# Nanobody designs against a Streptomyces STAS domain-containing protein

Target sequence: MLVRMYSQQRHCEGGTGVSASAQWGSVWVMELCGELDLAFIDRVERATADVLRLFPGPLVYDLRHLGFADSLLVNHLLATRRQRPVGLIGTNRYVDRMLEVTGTAAVLPTFASPEAAEAGLTRAR

Starting nanobody, numbered sequentially along the chain: QLQLVESGGGLVQAGGSMRLSCAASRNIDDYLVGWHRQAPGKQRELVAKIYEPEDRRADSVKGRFTISRDNTKNTVYLQMNSLKVEDTAVYYCAADDFVTMKLYWGQGTQVTVSS

In silico complex, binder last:
């Protein structure tokens, strides 16, 4: 069992950056994978721009397969939030610390799953 | 503002070792700090990051490079072992200040690995 668990560890099979991007019900979910660098954030920004042009609803960033997030990512999320509701899945201690210190947790809510994110981001009317 | 100064680069033979240092102008204990590198004609890429107690390294340097920090000296280190010609690049120190949400860069230090 331990060997099987280790062999199931995820690597960025679709590459570093946006590893998946698809509509999930009434929200759009973008899965991020790998370690942030300048090329990574550029890919995230471009993918987000494409979604904003084609999809009018909330955006969800799935961070479960991301290494460390940094201020470049958080700044991007806040900029996107100015245009749409934005939710996160699977934050980490660094992201949580940044959201706490900057006072932005209320505008970038976190969810346990895509289902929870859809419910939380589309319920408020 | 925060200043970062890299040192320790130079010429080294393949298979050799080298230690880079990044001195910060003030306390960076609660920063996400790391090393990036840029080879001629390539984009700057991540080498290693540390936010204690965790660190992460690029696959290409795993097992060969170790990132560490000495908070009493406001200094971050990159220990590079088993160097390859492909490791030749300018190495940059970076520190991410989540209070101001700014990413700071040093000026870079050249590492040249000769065969």
């Amino acid at each position: 069992m331990l060997v099987r668990m280790y062999s199931q560890q995820r690597h960025c099979e679709g590459g570093t950056g946006v590893s998946a991007s698809a509509q999930w019900g009434s929200v759009w979910v973008m899965e991020l994978c790998g370690e942030l660098d300048l090329a990574f954030i550029d890919r995230v920004e471009r993918a987000t721009a494409d979604v904003l042009r084609l999809f009018p609803g909330p955006l969800v960033y799935d961070l479960r397969h991301l290494g460390f997030a940094d201020s470049l990512l958080v700044n991007h999320l806040l900029a996107t939030r100015r245009q749409r509701p934005v939710g996160l899945i699977g934050t980490n201690r660094y992201v949580d610390r940044m959201l706490e210190v900057t006072g932005t947790a209320a505008v970038l809510p976190t969810f346990a799953s895509p289902e929870a994110a859809e419910a939380g981001l589309t319920r408020a009317r | 503002q925060l200043q970062l100064v890299e040192s320790g680069g130079g010429l080294v033979q393949a298979g050799g070792s080298m230690r880079l240092s990044c001195a910060a102008s003030r306390n960076i204990d609660d920063y996400l700090v790391g090393w990036h590198r840029q080879a001629p004609g390539k984009q700057r890429e991540l080498v290693a990051k540390i936010y204690e107690p965790e660190d992460r390294r690029a696959d290409s340097v795993k097992g060969r490079f170790t990132i560490s920090r000495d908070n009493t000296k406001n200094t971050v280190y990159l220990q590079m072992n088993s160097l390859k010609v492909e490791d030749t690049a300018v190495y940059y120190c970076a520190a991410d200040d989540f209070v101001t949400m700014k990413l700071y860069w040093g000026q870079g230090t050249q590492v040249t690995v000769s065969s």

All structures and binding outcomes described here were computed, and none was measured.

## The CDR2 and CDR3 loops

The first design combined Tyr51Val and Glu54Leu in the binder's CDR2, and was predicted to be strongly damaging relative to the start. Tyr51 had rested against target Phe68 and Tyr94, and Glu54 against Phe68. The variant could not be placed reliably on the target. Valine may be too short to cover both rings, though the two swaps were not separated.

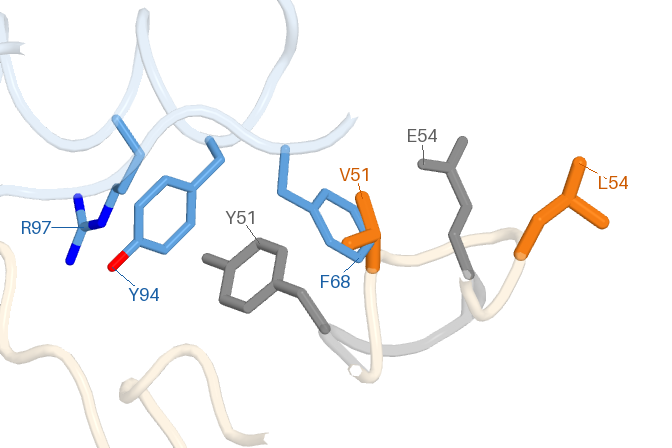
Tyr51Val and Glu54Leu laid onto the earlier pose, with old side chains gray, new ones orange, and target Phe68, Tyr94 and Arg97 blue. Each close-up shows one of several predicted models, with close polar atoms joined by dashes; only those that persist from model to model count as bonds in the text.

In CDR3, Asp96Phe with Phe98Ile had a large negative predicted effect. Binder Asp96 had hydrogen-bonded to the backbone and side chain of target Ser71, while Phe98 lay against target Tyr94, Arg97 and Met98. No dependable complex emerged. A phenyl ring cannot make the aspartate's hydrogen bonds, which may account for part of the loss.

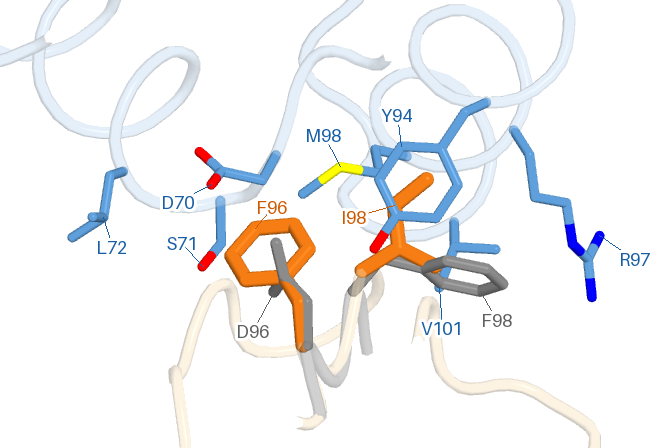
Asp96Phe and Phe98Ile laid onto the earlier pose, near target Asp70, Ser71, Tyr94, Arg97 and Met98.

Ile50Tyr in CDR2 and Met101Gln in CDR3 were together predicted to be severely damaging. Binder Ile50 had only grazed target Phe68, whereas Met101 had contacted target Ser71, Val74, Asn75 and Thr102. The new binding geometry was uncertain. Glutamine may suit that partly nonpolar patch less well than methionine, or the bulky tyrosine may have disturbed CDR2.

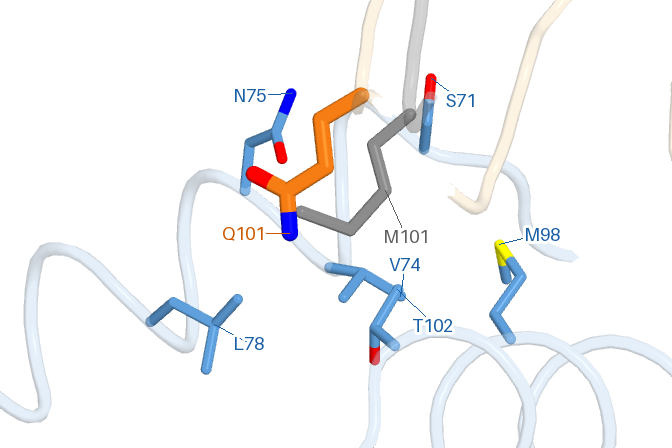
Met101Gln beside target Ser71, Val74, Asn75 and Thr102.

The single CDR2 swap Pro53Asp was predicted to be advantageous. Proline had made only glancing contact with target Arg93. Aspartate formed a salt bridge with it, and neighbouring binder Glu52 gained one too. The benefit could reflect charge pairing, a loop freed from proline's backbone constraint, or both. This became the best design so far, and Asp53 was carried forward.

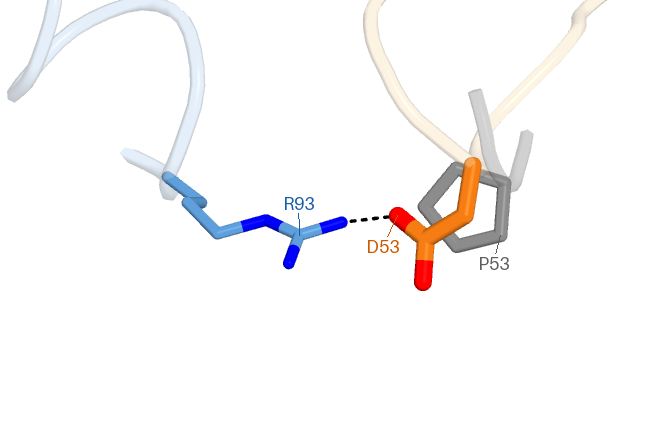
Pro53Asp beside target Arg93.

## Charged and aromatic contacts around target Phe68 and Arg93

For Lys49Ile in CDR2 with Val99Trp in CDR3, the predicted effect was negative compared with the best design so far. Isoleucine kept the lysine's contact with target Phe68 but lost its salt bridge to Asp70. Tryptophan, like valine, simply met target Val101. Binder Tyr51 and Arg56 also lost packing against target Phe68 and Glu35, respectively. The missing charge pair is a plausible cause, though it was not tested alone.

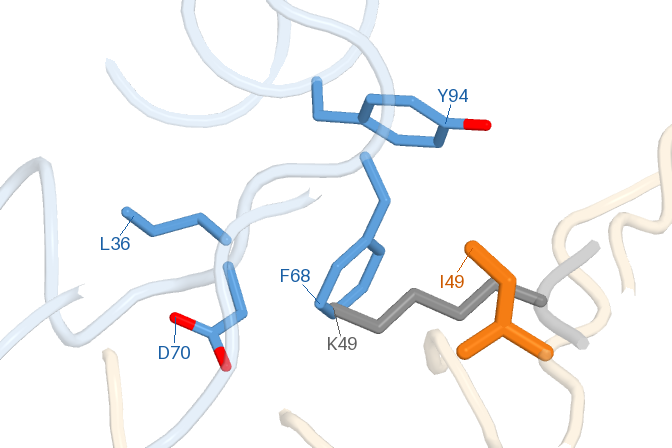
Lys49Ile with target Leu36, Phe68, Asp70 and Tyr94.

The adjacent CDR2 swaps Glu52Ala and Asp53Ala were predicted to be highly damaging. Both acidic side chains had formed salt bridges with target Arg93, and neither alanine held a lasting contact. Binder Tyr51 also came away from target Phe68. Removing both polar groups may have altered how the loop sat as well as its charge.

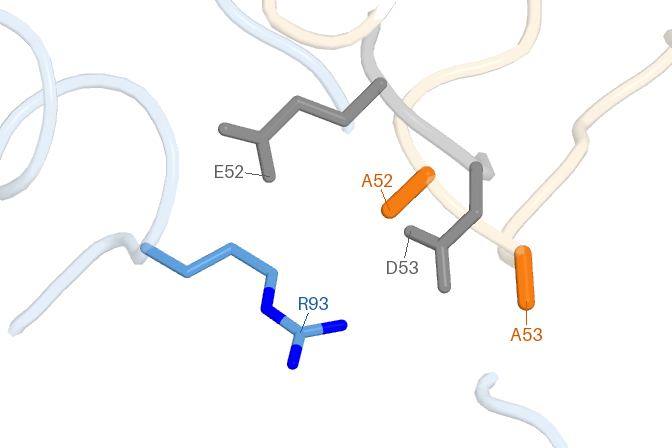
Glu52Ala and Asp53Ala beside target Arg93.

Pairing Tyr51Phe in CDR2 with Phe98Gln in CDR3 gave a negative predicted effect. The ring at 51 stayed on target Tyr94 but exchanged Phe68 for Arg97. Glutamine hydrogen-bonded to target Arg97 and kept contact with Met98, while losing Val101. Elsewhere, binder Glu54 gained a hydrogen bond to target Tyr94, and binder Asp53 lost its salt bridge. A polar amide may be a poor match for the greasy surface of target Met98 and Val101.

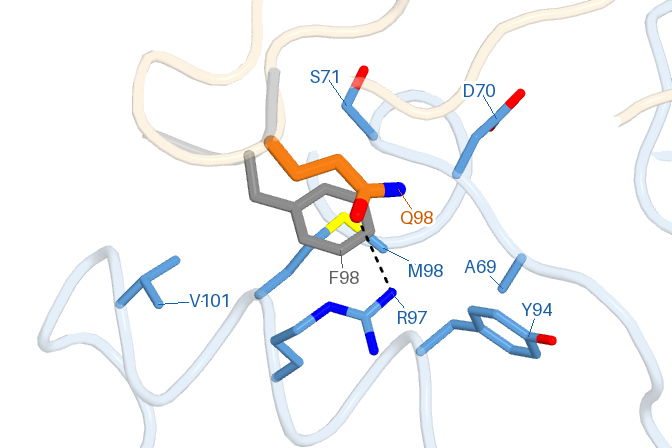
Phe98Gln with target Tyr94, Arg97, Met98 and Val101.

A design carrying Glu52Trp in CDR2 and Lys102Leu in CDR3 was predicted to be damaging. Tryptophan only brushed target Arg93, and the salt bridges from binder positions 52 and 53 both disappeared. Position 102 stayed marginal to target Ser71. Binder Tyr51 and Arg56 lost packing against target Phe68 and Gly67, respectively. New contacts from binder Glu54 to target Tyr94 and from binder Trp105 to target Leu38 apparently did not compensate.

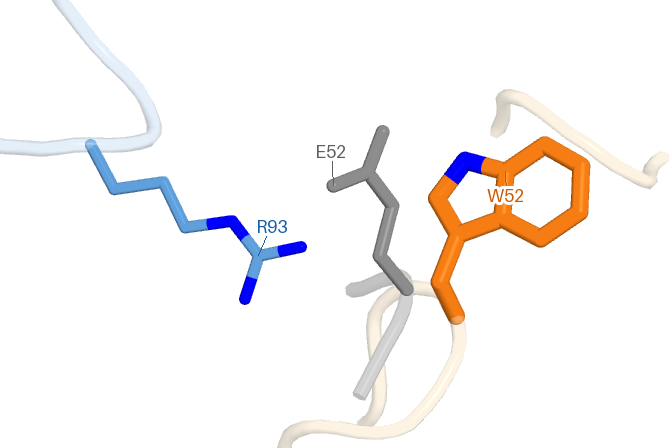
Glu52Trp beside target Arg93.

The predicted effect of Leu32Tyr in CDR1 plus Arg56Tyr in CDR2 was strongly negative. Binder Leu32 had touched target Phe68, while Arg56 had stretched across target Glu35, Gly67 and Phe68, forming a salt bridge with Glu35. The variant had no well-defined position on the target. Tyrosine lacks the positive charge at 56 and could crowd the interface at 32, so either swap might be responsible.

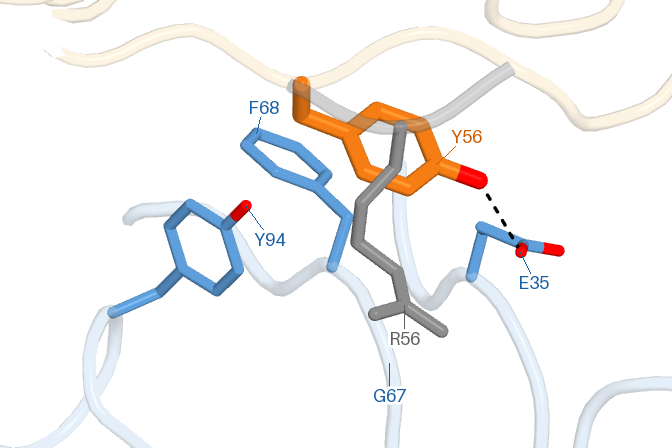
Arg56Tyr with target Glu35, Gly67, Phe68 and Tyr94.

On its own, Tyr51Ala in CDR2 was predicted to be severely damaging. It removed the ring that had spanned target Phe68 and Tyr94, and the complex could no longer be modelled with confidence. Because nothing else was changed, this points to a need for a large side chain at 51, probably an aromatic one, and agrees with the earlier design containing valine there.

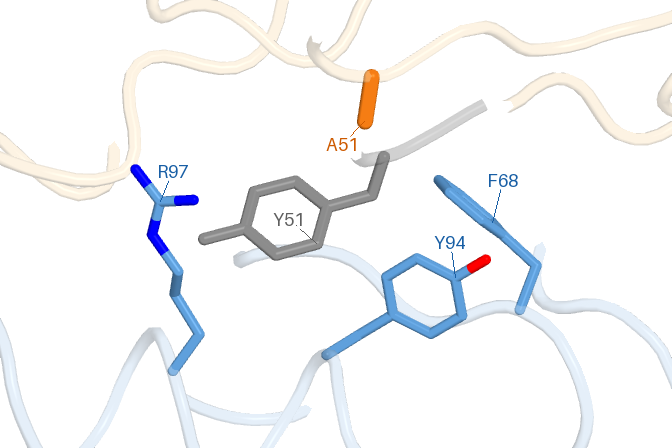
Tyr51Ala with target Phe68, Tyr94 and Arg97.

Asp53Ser, in the same loop, was predicted to be tolerated, with about the same outcome as the best design so far. Serine made no persistent contact, and both binder positions 52 and 53 lost their salt bridges to target Arg93. Those bridges therefore seem dispensable, and the earlier gain may have owed more to replacing proline. Their loss alone also seems insufficient to explain the double alanine result. Asp53 was retained.

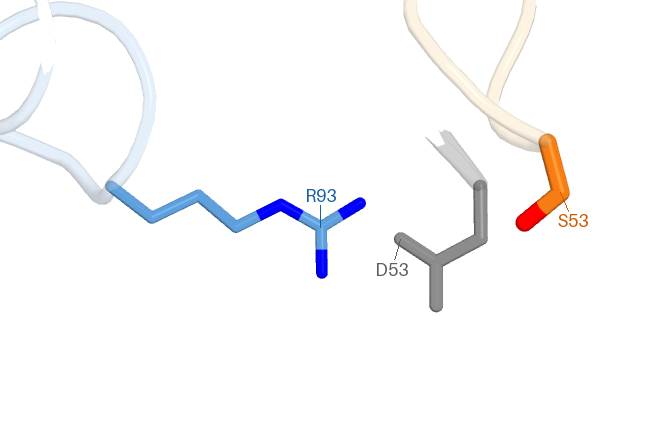
Asp53Ser beside target Arg93.

## The target's Tyr94 helix and Glu35 loop

In CDR3, Asp97Ser together with Phe98Ile was predicted to be advantageous. Binder Asp97 had held no stable contact, while serine lightly touched target Tyr94 and Met98. At binder position 98, packing shifted from target Met98 and Val101 to Tyr94, Arg97 and Met98. Binder Glu54 lost a salt bridge to target Arg93. A smaller hydrophobic side chain may fit this helix better, or shedding an unpaired charge may have helped. Both swaps joined Asp53 in the best design so far.

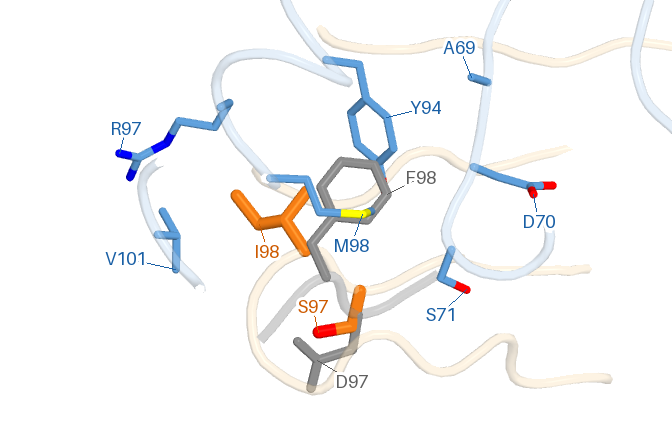
Asp97Ser and Phe98Ile with target Tyr94, Arg97, Met98 and Val101.

Against that design, Arg56Met in CDR2 had a negative predicted effect. Methionine still lay against target Glu35 and Phe68, but lost the Gly67 contact and the salt bridge to Glu35. Binder Tyr51 slipped off target Phe68, although binder Glu54 regained its bridge to target Arg93. Since a long neutral chain preserved much of the packing, arginine's charge probably matters here.

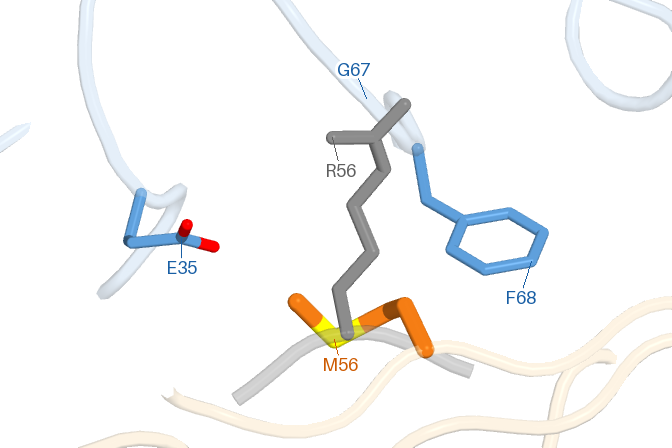
Arg56Met with target Glu35, Gly67 and Phe68.

The CDR3 swap Ile98Leu was predicted to be tolerated, with no clear change. Leucine kept the contacts with target Tyr94, Arg97 and Met98, reached Val101, and made a hydrogen bond from its backbone to Tyr94. Meanwhile, binder Asp30 lost a salt bridge to target Arg97. The two aliphatic isomers appeared to serve about equally well, and Ile98 stayed.

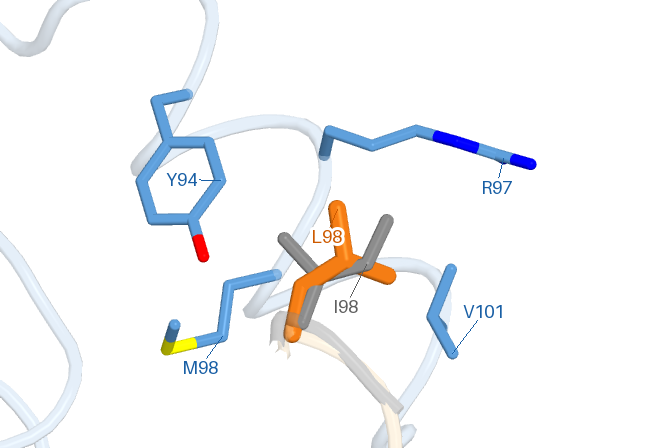
Ile98Leu with target Tyr94, Arg97, Met98 and Val101.

Asp96Asn and Val99Ile, both in CDR3, were jointly predicted to be strongly damaging. Binder Asp96 had hydrogen-bonded to target Ser71 and Tyr94 despite lying near the like-charged target Asp70. Val99 had only skimmed target Val101. No reliable arrangement was found for the variant. Asparagine might be expected to ease the repulsion, but it replaces an oxygen that accepts hydrogen bonds with a donor group. That could have disrupted the network, although a contribution from Ile99 cannot be excluded.

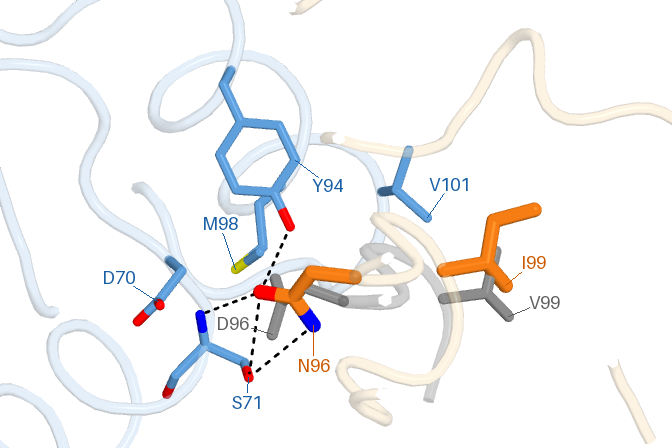
Asp96Asn and Val99Ile with target Asp70, Ser71, Tyr94 and Val101.

## Nonpolar packing across target Phe68, Tyr94 and Met98

Combining Leu32Val in CDR1 with Ile98Phe in CDR3 produced a large negative predicted effect. Binder Leu32 had contacted target Phe68 and Tyr94, and Ile98 had sat along target Tyr94, Arg97 and Met98. The variant's placement was too uncertain to assign contacts. Phe98 had been compatible with a defined complex in earlier designs, so suspicion falls partly on valine's shorter reach at 32.

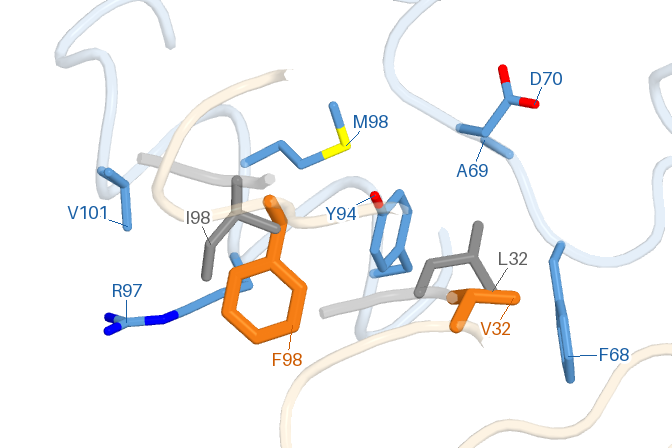
Leu32Val and Ile98Phe with target Phe68, Tyr94, Arg97 and Met98.

Leu32Trp in CDR1 with Leu103Ser in CDR3 was predicted to be highly damaging. The leucines had supplied nonpolar contacts, from 32 to target Phe68 and Tyr94 and from 103 to target Leu72. Without them, the binder had no convincing docked position. Tryptophan may be too large for the first site and serine too small and polar for the second, but their shares are unknown.

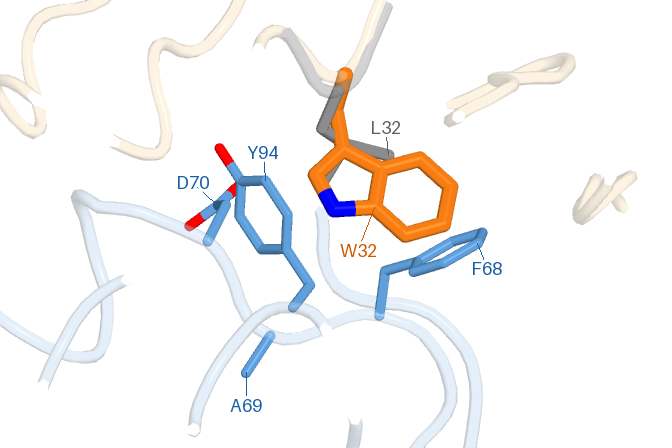
Leu32Trp laid onto the earlier pose, near target Phe68, Ala69, Asp70 and Tyr94.

For the CDR3 pair Ser97Phe and Val99Trp, the predicted effect was strongly negative. Phenylalanine lost serine's light contacts with target Tyr94 and Met98 and found no steady partner. Tryptophan pressed more fully against target Val101 than valine had, and binder Met101 gained contact with target Ser71. These modest contact changes do not explain so large a decline.

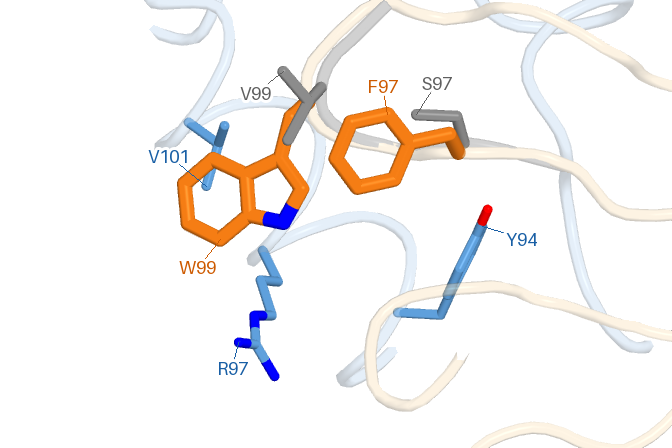
Ser97Phe and Val99Trp with target Tyr94, Arg97 and Val101.

Tyr51Phe in CDR2 with Ile98Pro in CDR3 was predicted to be advantageous. Phe51 kept target Phe68 and Tyr94 and added packing against Arg93 and Arg97. Pro98 retained target Tyr94 and Met98 but released Arg97, which gained a salt bridge from binder Glu52. Binder Leu32 also reached target Asp70. Proline may have steadied CDR3 while leaving room for CDR2 to approach the helix. Tyr51Phe had fared worse alongside Gln98, so neither swap can be credited alone. Both were kept.

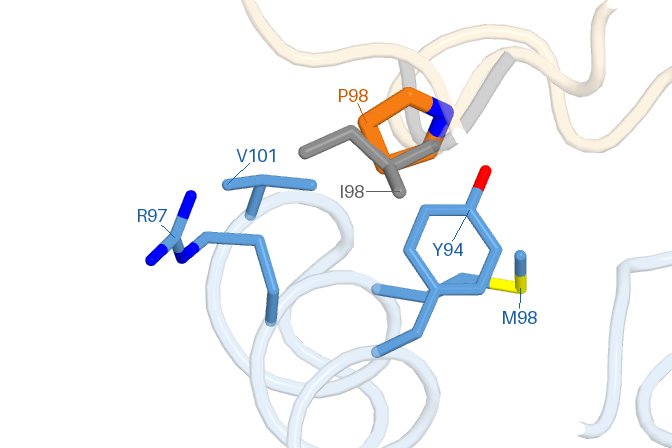
Ile98Pro with target Tyr94, Arg97, Met98 and Val101.

## The whole interface

The best design overall carried Tyr51Phe, Pro53Asp, Asp97Ser and Phe98Pro relative to the start. Their combined predicted effect was strongly positive, and the interface was modelled with confidence.

Final nanobody sequence: QLQLVESGGGLVQAGGSMRLSCAASRNIDDYLVGWHRQAPGKQRELVAKIFEDEDRRADSVKGRFTISRDNTKNTVYLQMNSLKVEDTAVYYCAADSPVTMKLYWGQGTQVTVSS

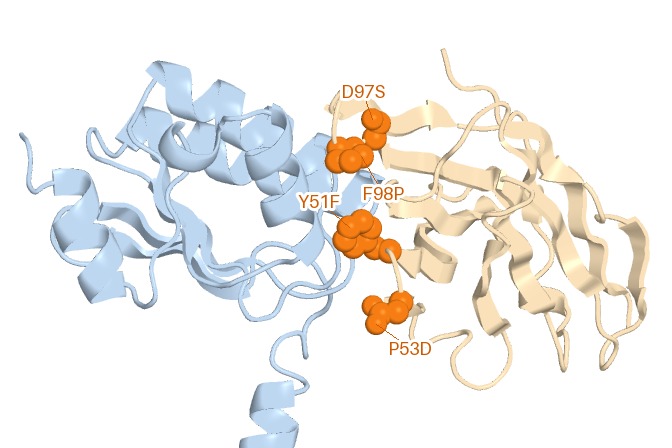
The final complex, with the target pale blue, the binder pale orange, and side chains that differ from the start as orange spheres.

The predictions favored a binder that covers target Phe68 and Tyr94 with an aromatic ring at position 51 and leucine at 32. Around that centre, they favored binder Arg56 opposite target Glu35, binder Lys49 opposite target Asp70, and binder Asp96 hydrogen-bonded to target Ser71 and Tyr94. The evidence was most direct for 51 and 56, which were each changed alone.

Along the target's Tyr94 helix, the predictions favored a compact nonpolar residue at binder position 98, with serine at 97. Isoleucine and leucine were comparable, and proline did best in company with Phe51. Binder Met101 and Leu103 extended the nonpolar contact to target Val74, Leu78 and Leu72. Near target Arg93 and Arg97, a polar CDR2 that kept Glu52 was preferred, with either aspartate or serine at 53.

The predictions argued against shrinking binder position 51 or removing the charge at 56. With less certainty, because the swaps came in pairs, they also argued against neutralizing 49, 52 or 96, resizing Leu32, placing polar side chains at 98, 101 or 103, and adding bulky rings at 97 or 99.